Reshaping a nanobody against an HdeA/HdeB family protein

The starting design is a 116-residue nanobody, modelled with all three CDR loops against a largely helical face of an HdeA/HdeB family protein from Rhodobacterales. Every structure and binding outcome here is computed, not measured.

Target: MTRIALALLLLATPALAQETKEASCGYQAQVIRAIQEARMDRVKLRDVMKVIVASNPPWPANYSKAIPTYAPWVYDQKMRDLRKTDLGTSFEQQCLEQWELIQEQQKQLGN

Starting binder: QVQLQESGGGLVQAGGSLRLSCAASGNNDGLVFMGWYRQAPGKEREFVAGILMSLTRAADSVKGRFTISRDNAKNTVYLQMNSLKPEDTAVYYCAAFYFPEVELYWGQGTQVTVSS

In silico complex, binder last:
Amino acid sequence: MTRIALALLLLATPALAQETKEASCGYQAQVIRAIQEARMDRVKLRDVMKVIVASNPPWPANYSKAIPTYAPWVYDQKMRDLRKTDLGTSFEQQCLEQWELIQEQQKQLGN
Amino acid sequence: QVQLQESGGGLVQAGGSLRLSCAASGNNDGLVFMGWYRQAPGKEREFVAGILMSLTRAADSVKGRFTISRDNAKNTVYLQMNSLKPEDTAVYYCAAFYFPEVELYWGQGTQVTVSS
Repeated sequence: MTRIALALLLLATPALAQETKEASCGYQAQVIRAIQEARMDRVKLRDVMKVIVASNPPWPANYSKAIPTYAPWVYDQKMRDLRKTDLGTSFEQQCLEQWELIQEQQKQLGN
Repeated sequence: QVQLQESGGGLVQAGGSLRLSCAASGNNDGLVFMGWYRQAPGKEREFVAGILMSLTRAADSVKGRFTISRDNAKNTVYLQMNSLKPEDTAVYYCAAFYFPEVELYWGQGTQVTVSS
């Protein structure tokens, strides 16, 4: 019995699959949640990038580049509001809505 | 990849007003963050004001004088700068995230010069 095990290697090249809007918005929501968690744990703003990256987060590593930009927005929230609000879910919903609006405008402009 | 086109810079007298625009166009990612940074000669680039989804933020140095807004239908952010001071003189850069690469993209900058 010849094991043509070679066949499995090529067909599973996820590098050809483009990142969907759902995946992108989901990863960004995870980043926002991690920042919110760090804030609630009283991690200082200047340390939040290092702390989150050191935790081996589950998103593709390049998404961590958003932390310095997103963190001040989360840190400006009052702690009482952070306990009541899932910023990640809200972010994800708005991200998906914004993505669709841009696509429709590009279609209308002939892009 | 997001393409950013700034406009509205120029020379203005102290106490005057100026309105900057940054139109975003191009590839398929949503505009999650758009904002303005500025860089004066010999200084590091600093945050001025921005919009993260529905949340706006402005640096303490410009609060009460600068207002950021967005027209979602046009993917354009505006920076209304009132009560301008010579210290506001800088190159103003629009910034946004490009998806899926998740990197800050910068416009080419627009010069704002406030004369005394």

Numbering runs sequentially along each chain. The binder's CDR2 covers target Y70, W73 and F91, with binder R57 forming a salt bridge to target D76. CDR3 lies along the target's N62 to Y70 stretch, and CDR1 reaches target W99 and I102. Each mutant edits the running best binder, initially this one, and replaces it only by doing better.

Does M53→F/R57→S/A58→Y make the binder attach better? No, it is predicted to attach less well. Binder M53 had rested on target F91, Q94, C95 and Q98, R57 had its salt bridge, and A58 had no steady partner. The mutant has no reliable pose to explain the loss.

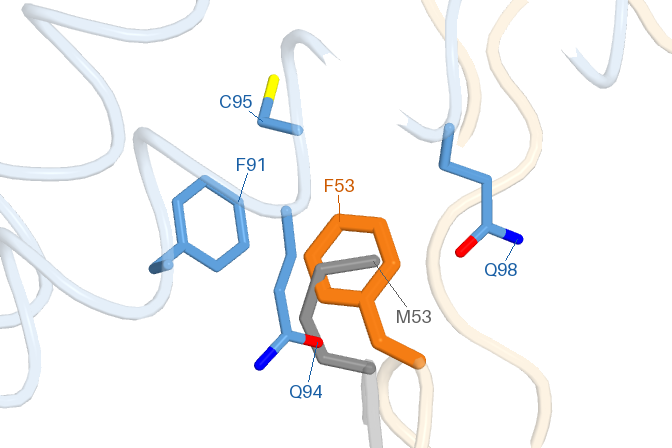
M53→F near target F91, Q94, C95 and Q98, with the old side chain gray, the new one orange and target residues blue. Throughout, dashed lines are the polar contacts of just the one model drawn; the description keeps to bonds found in a majority of the models.

Would N28→D/S54→N/F99→L lose grip on the target? Yes, its modelled grip loosens. Originally, binder N28 grazes target Q106, S54 hydrogen-bonds to target Q94, and F99 leans on target Q28. Again the mutant cannot be placed with confidence, so the cause is unclear.

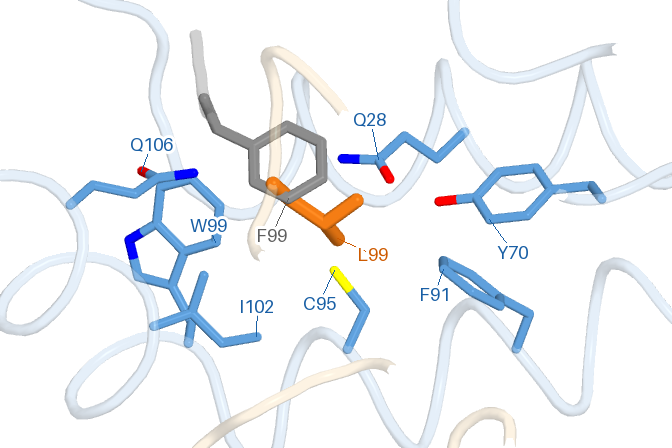
F99→L with target Q28, Y70, F91 and W99.

Is D29→L/V102→L likely to hurt the interaction? No, it is predicted to help greatly, and becomes the running best. In CDR3, the longer L102 keeps valine's contact with target Y63 and adds target N62. In CDR1, L29 has no steady contact, but binder L31 takes over target W99 from D29. Better reach and removing a charge beside an aromatic ring could both contribute.

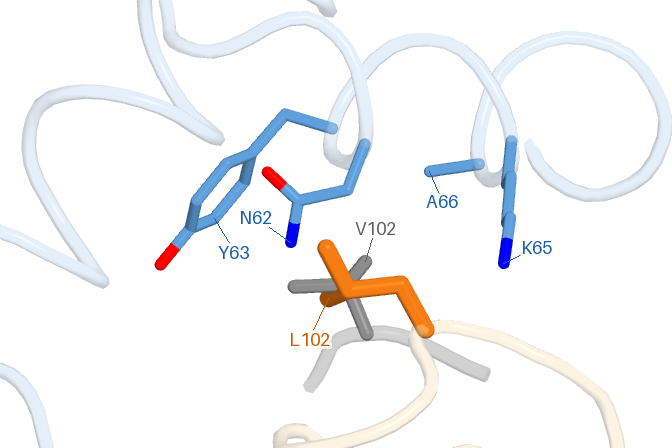
V102→L beside target N62, Y63, K65 and A66.

How does M53→F/R57→S/P100→V stack up against the running best? Far ahead in predicted binding, so all three edits stay. The pose shifts: binder F53 touches target Q98 as well as F91 and Q94, and V100 meets target W99, where proline had no steady partner. Binder L29 now settles on target I102 and Q105, with a backbone hydrogen bond to Q98. Binder S57 still touches target D76, without the salt bridge. Two of these edits appeared in the first mutant, so their companions evidently matter.

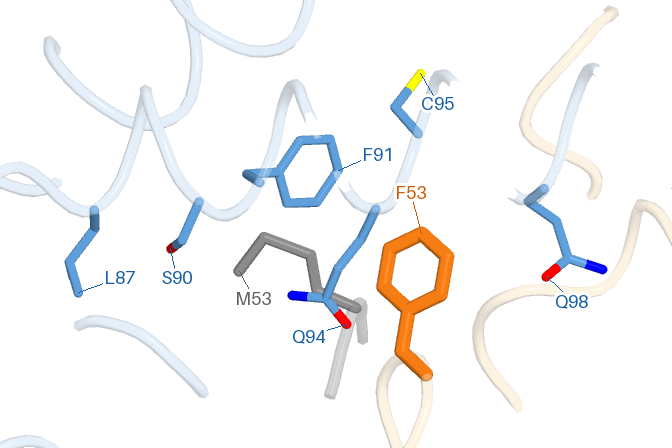
M53→F against target F91, Q94, C95 and Q98.

With N27→G/F33→L/E101→D, is binding predicted to drop? Yes, it is. Binder L33 adds target Y70 to its T69 contact, D101 gains a hydrogen bond to target Q106, and position 27 still just grazes the target. But the pose moves and binder L29 loses its hold, which may outweigh those gains.

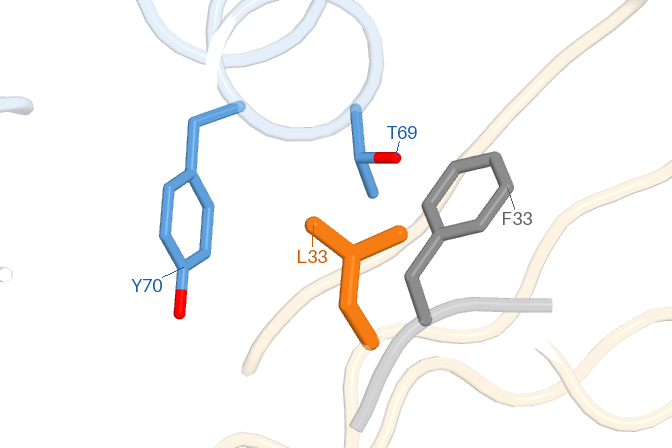
F33→L beside target T69 and Y70.

Does N27→Y/L55→F/F97→M affect binding? It seems to: predicted binding weakens sharply. Binder Y27 gains a hydrogen bond to target Q106, and F55 reaches target Q94. However, M97 in CDR3 keeps only target T69 and Y70, losing A66, and binder L29's backbone bond goes. A flexible methionine may fill this site less well than a ring.

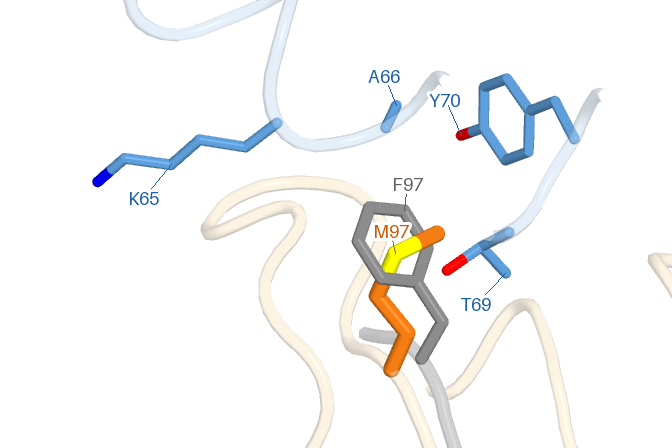
F97→M with target K65, A66, T69 and Y70.

Does the binder attach better after V32→I/F53→E? No, far less well in the prediction. Binder I32 picks up target F91, but E53 leaves that ring and only brushes target Q94 and Q98. A carboxylate is probably a poor replacement for phenylalanine on this nonpolar patch.

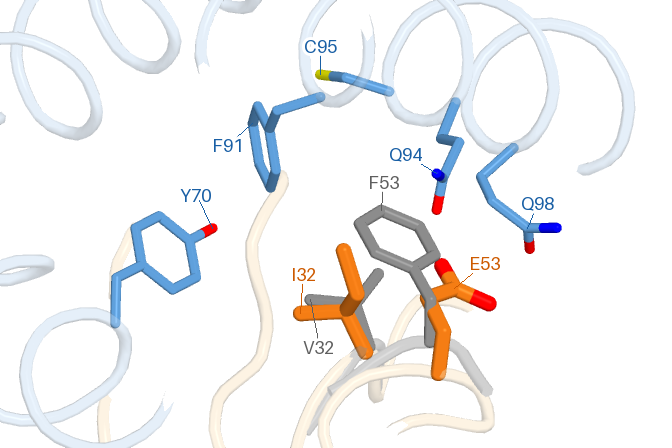
V32→I/F53→E near target Y70, F91, Q94 and Q98.

Would N28→T/A58→Y loosen the grip? No, the predicted grip stays about the same, and the edits are left behind. Binder position 28 has no steady contact either way. Binder Y58 bonds to target D76 through its backbone, which needs no tyrosine ring.

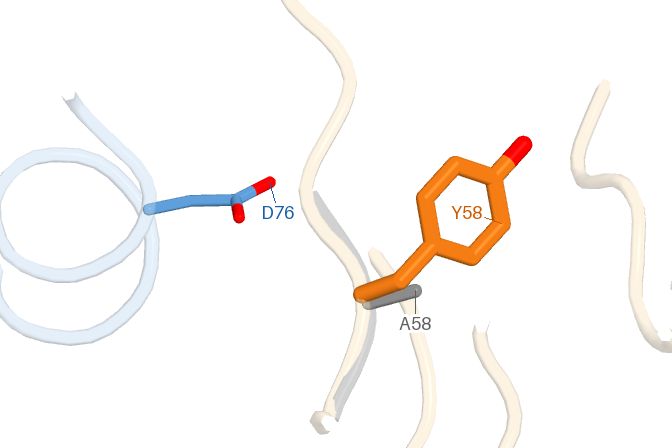
A58→Y beside target D76.

Is F33→K/L55→T/S57→T likely to hurt? Yes, the predicted harm is large. Binder K33 adds a hydrogen bond to the backbone of target T69, and T57 gains target W73, while T55 nearly loses that tryptophan. Putting a charge where a ring sat may be costly, as may thinner packing at 55.

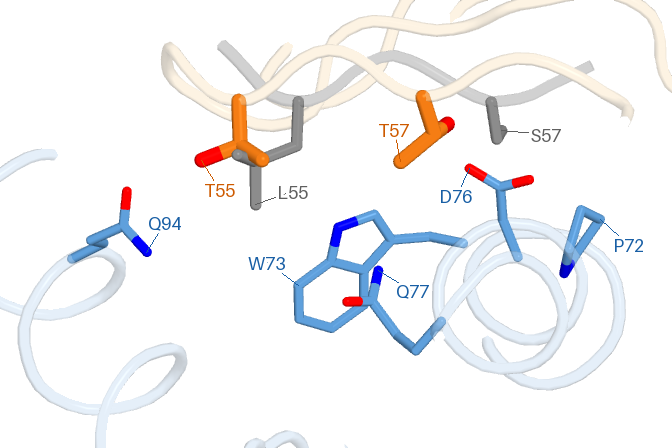
L55→T/S57→T near target P72, W73 and D76.

Where does L52→A/S57→T/E103→N stand against the running best? Far behind in computed binding. Binder A52 is too short to reach target Y70 and W73 as leucine did, and N103 gives up the salt bridge to target K65. A new hydrogen bond from binder T57 to target D76 apparently cannot compensate.

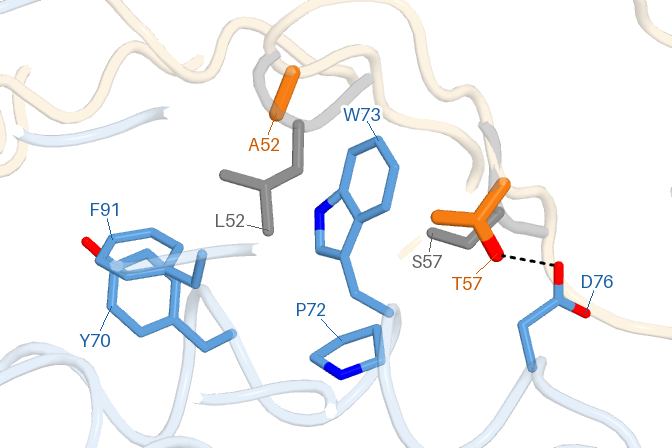
L52→A/S57→T with target Y70, W73, D76 and F91.

Assuming A58→N/F97→S/E101→M goes in, is binding predicted to fall? Yes, steeply. Binder positions 58 and 101 have little contact before or after. The likelier cause is binder S97, which only skims target T69 where phenylalanine covered A66, T69 and Y70.

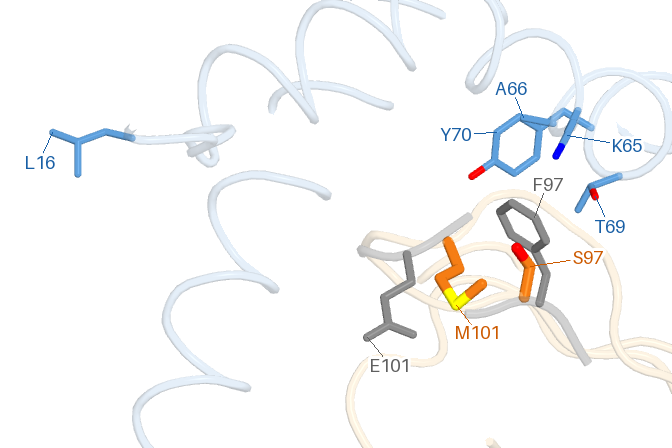
F97→S/E101→M with target K65, A66, T69 and Y70.

Does L29→E/L52→H/F99→W change how the binder binds? Apparently so: modelled binding is much weaker. Binder F99 had lain against target C95, Q98, W99 and I102. In a shifted pose, the tryptophan sits instead by target Y63, Y70 and F91, and both it and binder H52 hydrogen-bond to target Y70. Meanwhile binder E29 loses leucine's contacts and the salt bridge to target K65 breaks. The new contacts seem not to repay those lost.

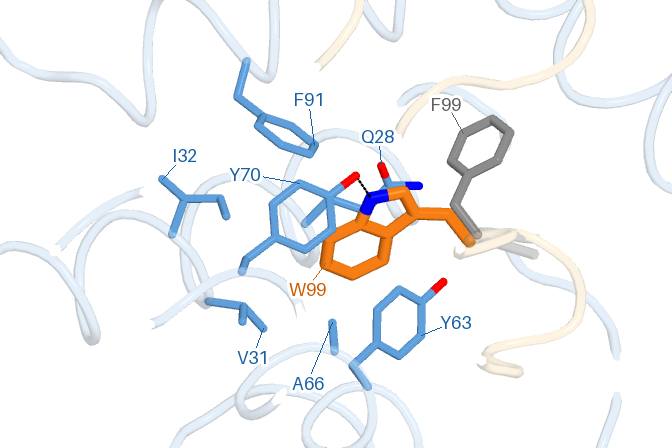
F99→W among target Q28, Y63, Y70 and F91.

Does F97→G/F99→L/L102→R improve attachment? No, predicted attachment is far poorer, with no trustworthy pose. The edits remove two CDR3 rings and put a positive charge where binder L102 sat by target Y63 and K65. Any of these could be responsible.

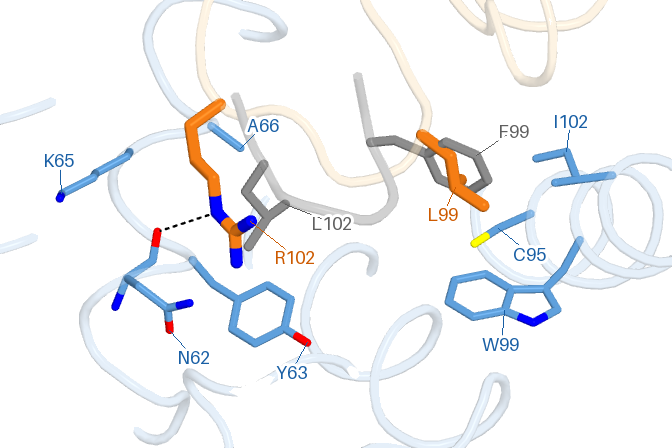
F99→L/L102→R with target Y63, K65, W99 and I102.

Would F53→L/L104→I lose grip? Yes, the computed grip loosens. Binder L53 touches the same target residues as phenylalanine, and position 104 stays marginal, so direct contacts explain little. Elsewhere, binder L29 and L102 lose their backbone bonds, perhaps reflecting a poorer fit.

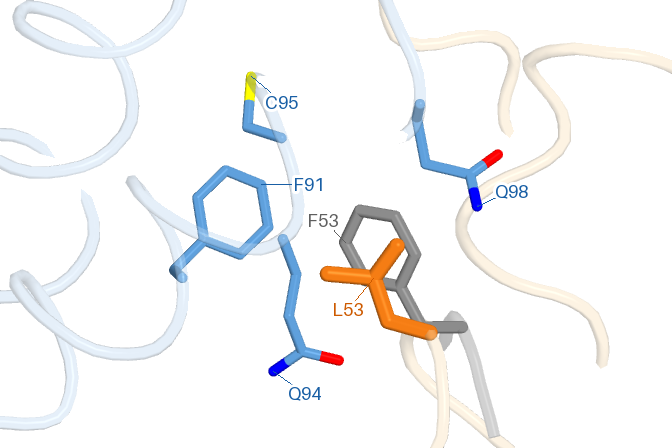
F53→L against target F91, Q94, C95 and Q98.

Should F53→I/V100→Y hurt the interaction? Yes, it is predicted to hurt badly. Binder I53 trades target Q98 for C95, Y100 stays on target W99, and L29 loses target Q98 and Q105. A branched chain may be a poor substitute for the flat ring at 53, though the bulkier residue at 100 could share the blame.

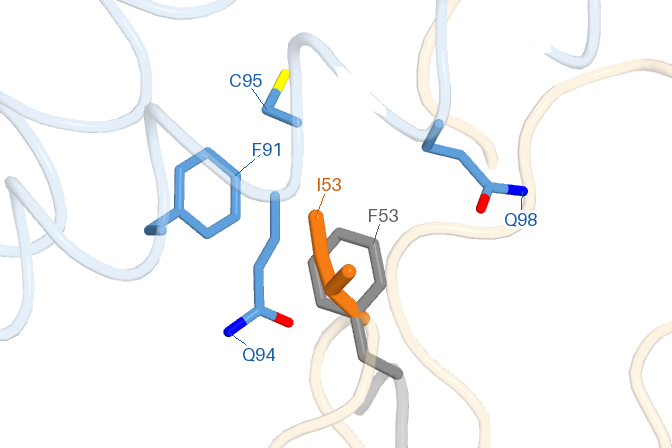
F53→I beside target F91, Q94, C95 and Q98.

How does L55→S/T56→P/F97→W compare with the running best? It comes out ahead in predicted binding, and the edits are kept. Binder W97 retains target A66, T69 and Y70, adds K65, and hydrogen-bonds to Y70. Binder S55 still touches target W73, while P56 stays peripheral. The indole, broader than a phenyl ring and able to donate a hydrogen bond, is a plausible source of the gain, though it is not tested alone.

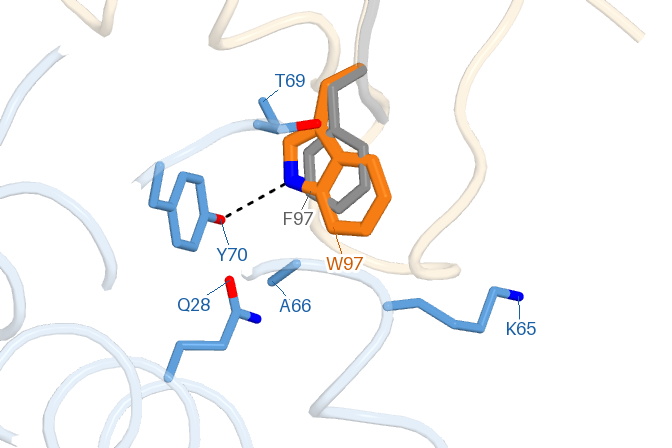
F97→W with target K65, A66, T69 and Y70.

If F53→I/V100→I/L102→K is introduced, is binding predicted to drop? Yes, by a lot. The edits disturb contacts with target F91, W99 and Y63, and no dependable pose emerges. Binder K102 might be repelled by target K65, but isoleucine at 53 is also suspect.

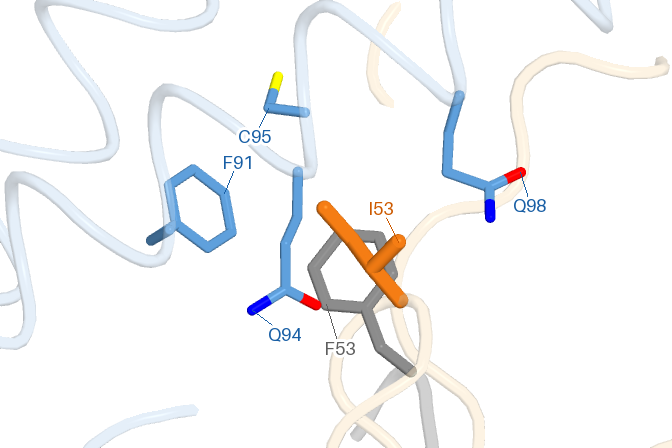
F53→I near target F91, Q94, C95 and Q98.

The best design overall carries D29→L/M53→F/L55→S/T56→P/R57→S/F97→W/P100→V/V102→L. Its modelled interface is confident, and it is predicted to bind far better than the start.

Final binder: QVQLQESGGGLVQAGGSLRLSCAASGNNLGLVFMGWYRQAPGKEREFVAGILFSSPSAADSVKGRFTISRDNAKNTVYLQMNSLKPEDTAVYYCAAWYFVELELYWGQGTQVTVSS

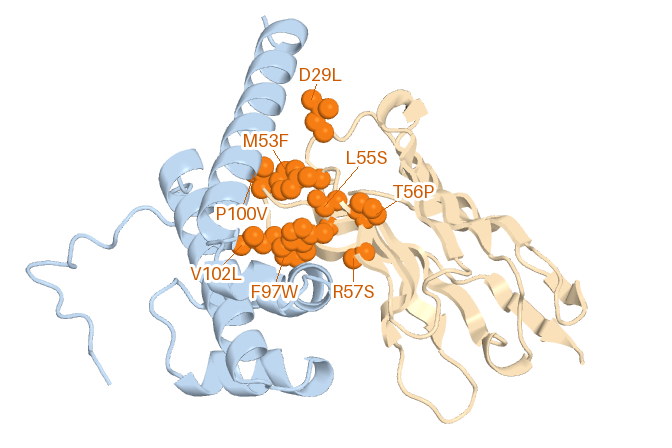
The final complex, with the target pale blue, the binder pale orange and side chains that differ from the start as orange spheres.

The predictions favor three aromatic anchors on the binder: tryptophan at 97 over target K65 to Y70, phenylalanine at 53 on target F91, and phenylalanine at 99 by target C95, W99 and I102. Around them they favor aliphatic side chains: L29 on target I102, L52 on target Y70 and W73, V100 on target W99, and L102 on target Y63. Serines are accommodated at binder 55 and 57, and binder E103 and framework K63 form salt bridges with target K65 and D76, respectively.

Because edits come in groups, these preferences are inferences. Still, the predictions argue against shrinking binder 52 or 97, replacing the rings at 53 and 99, or adding charges at 29, 33, 53 and 102. They also warn against trading established packing for an extra hydrogen bond.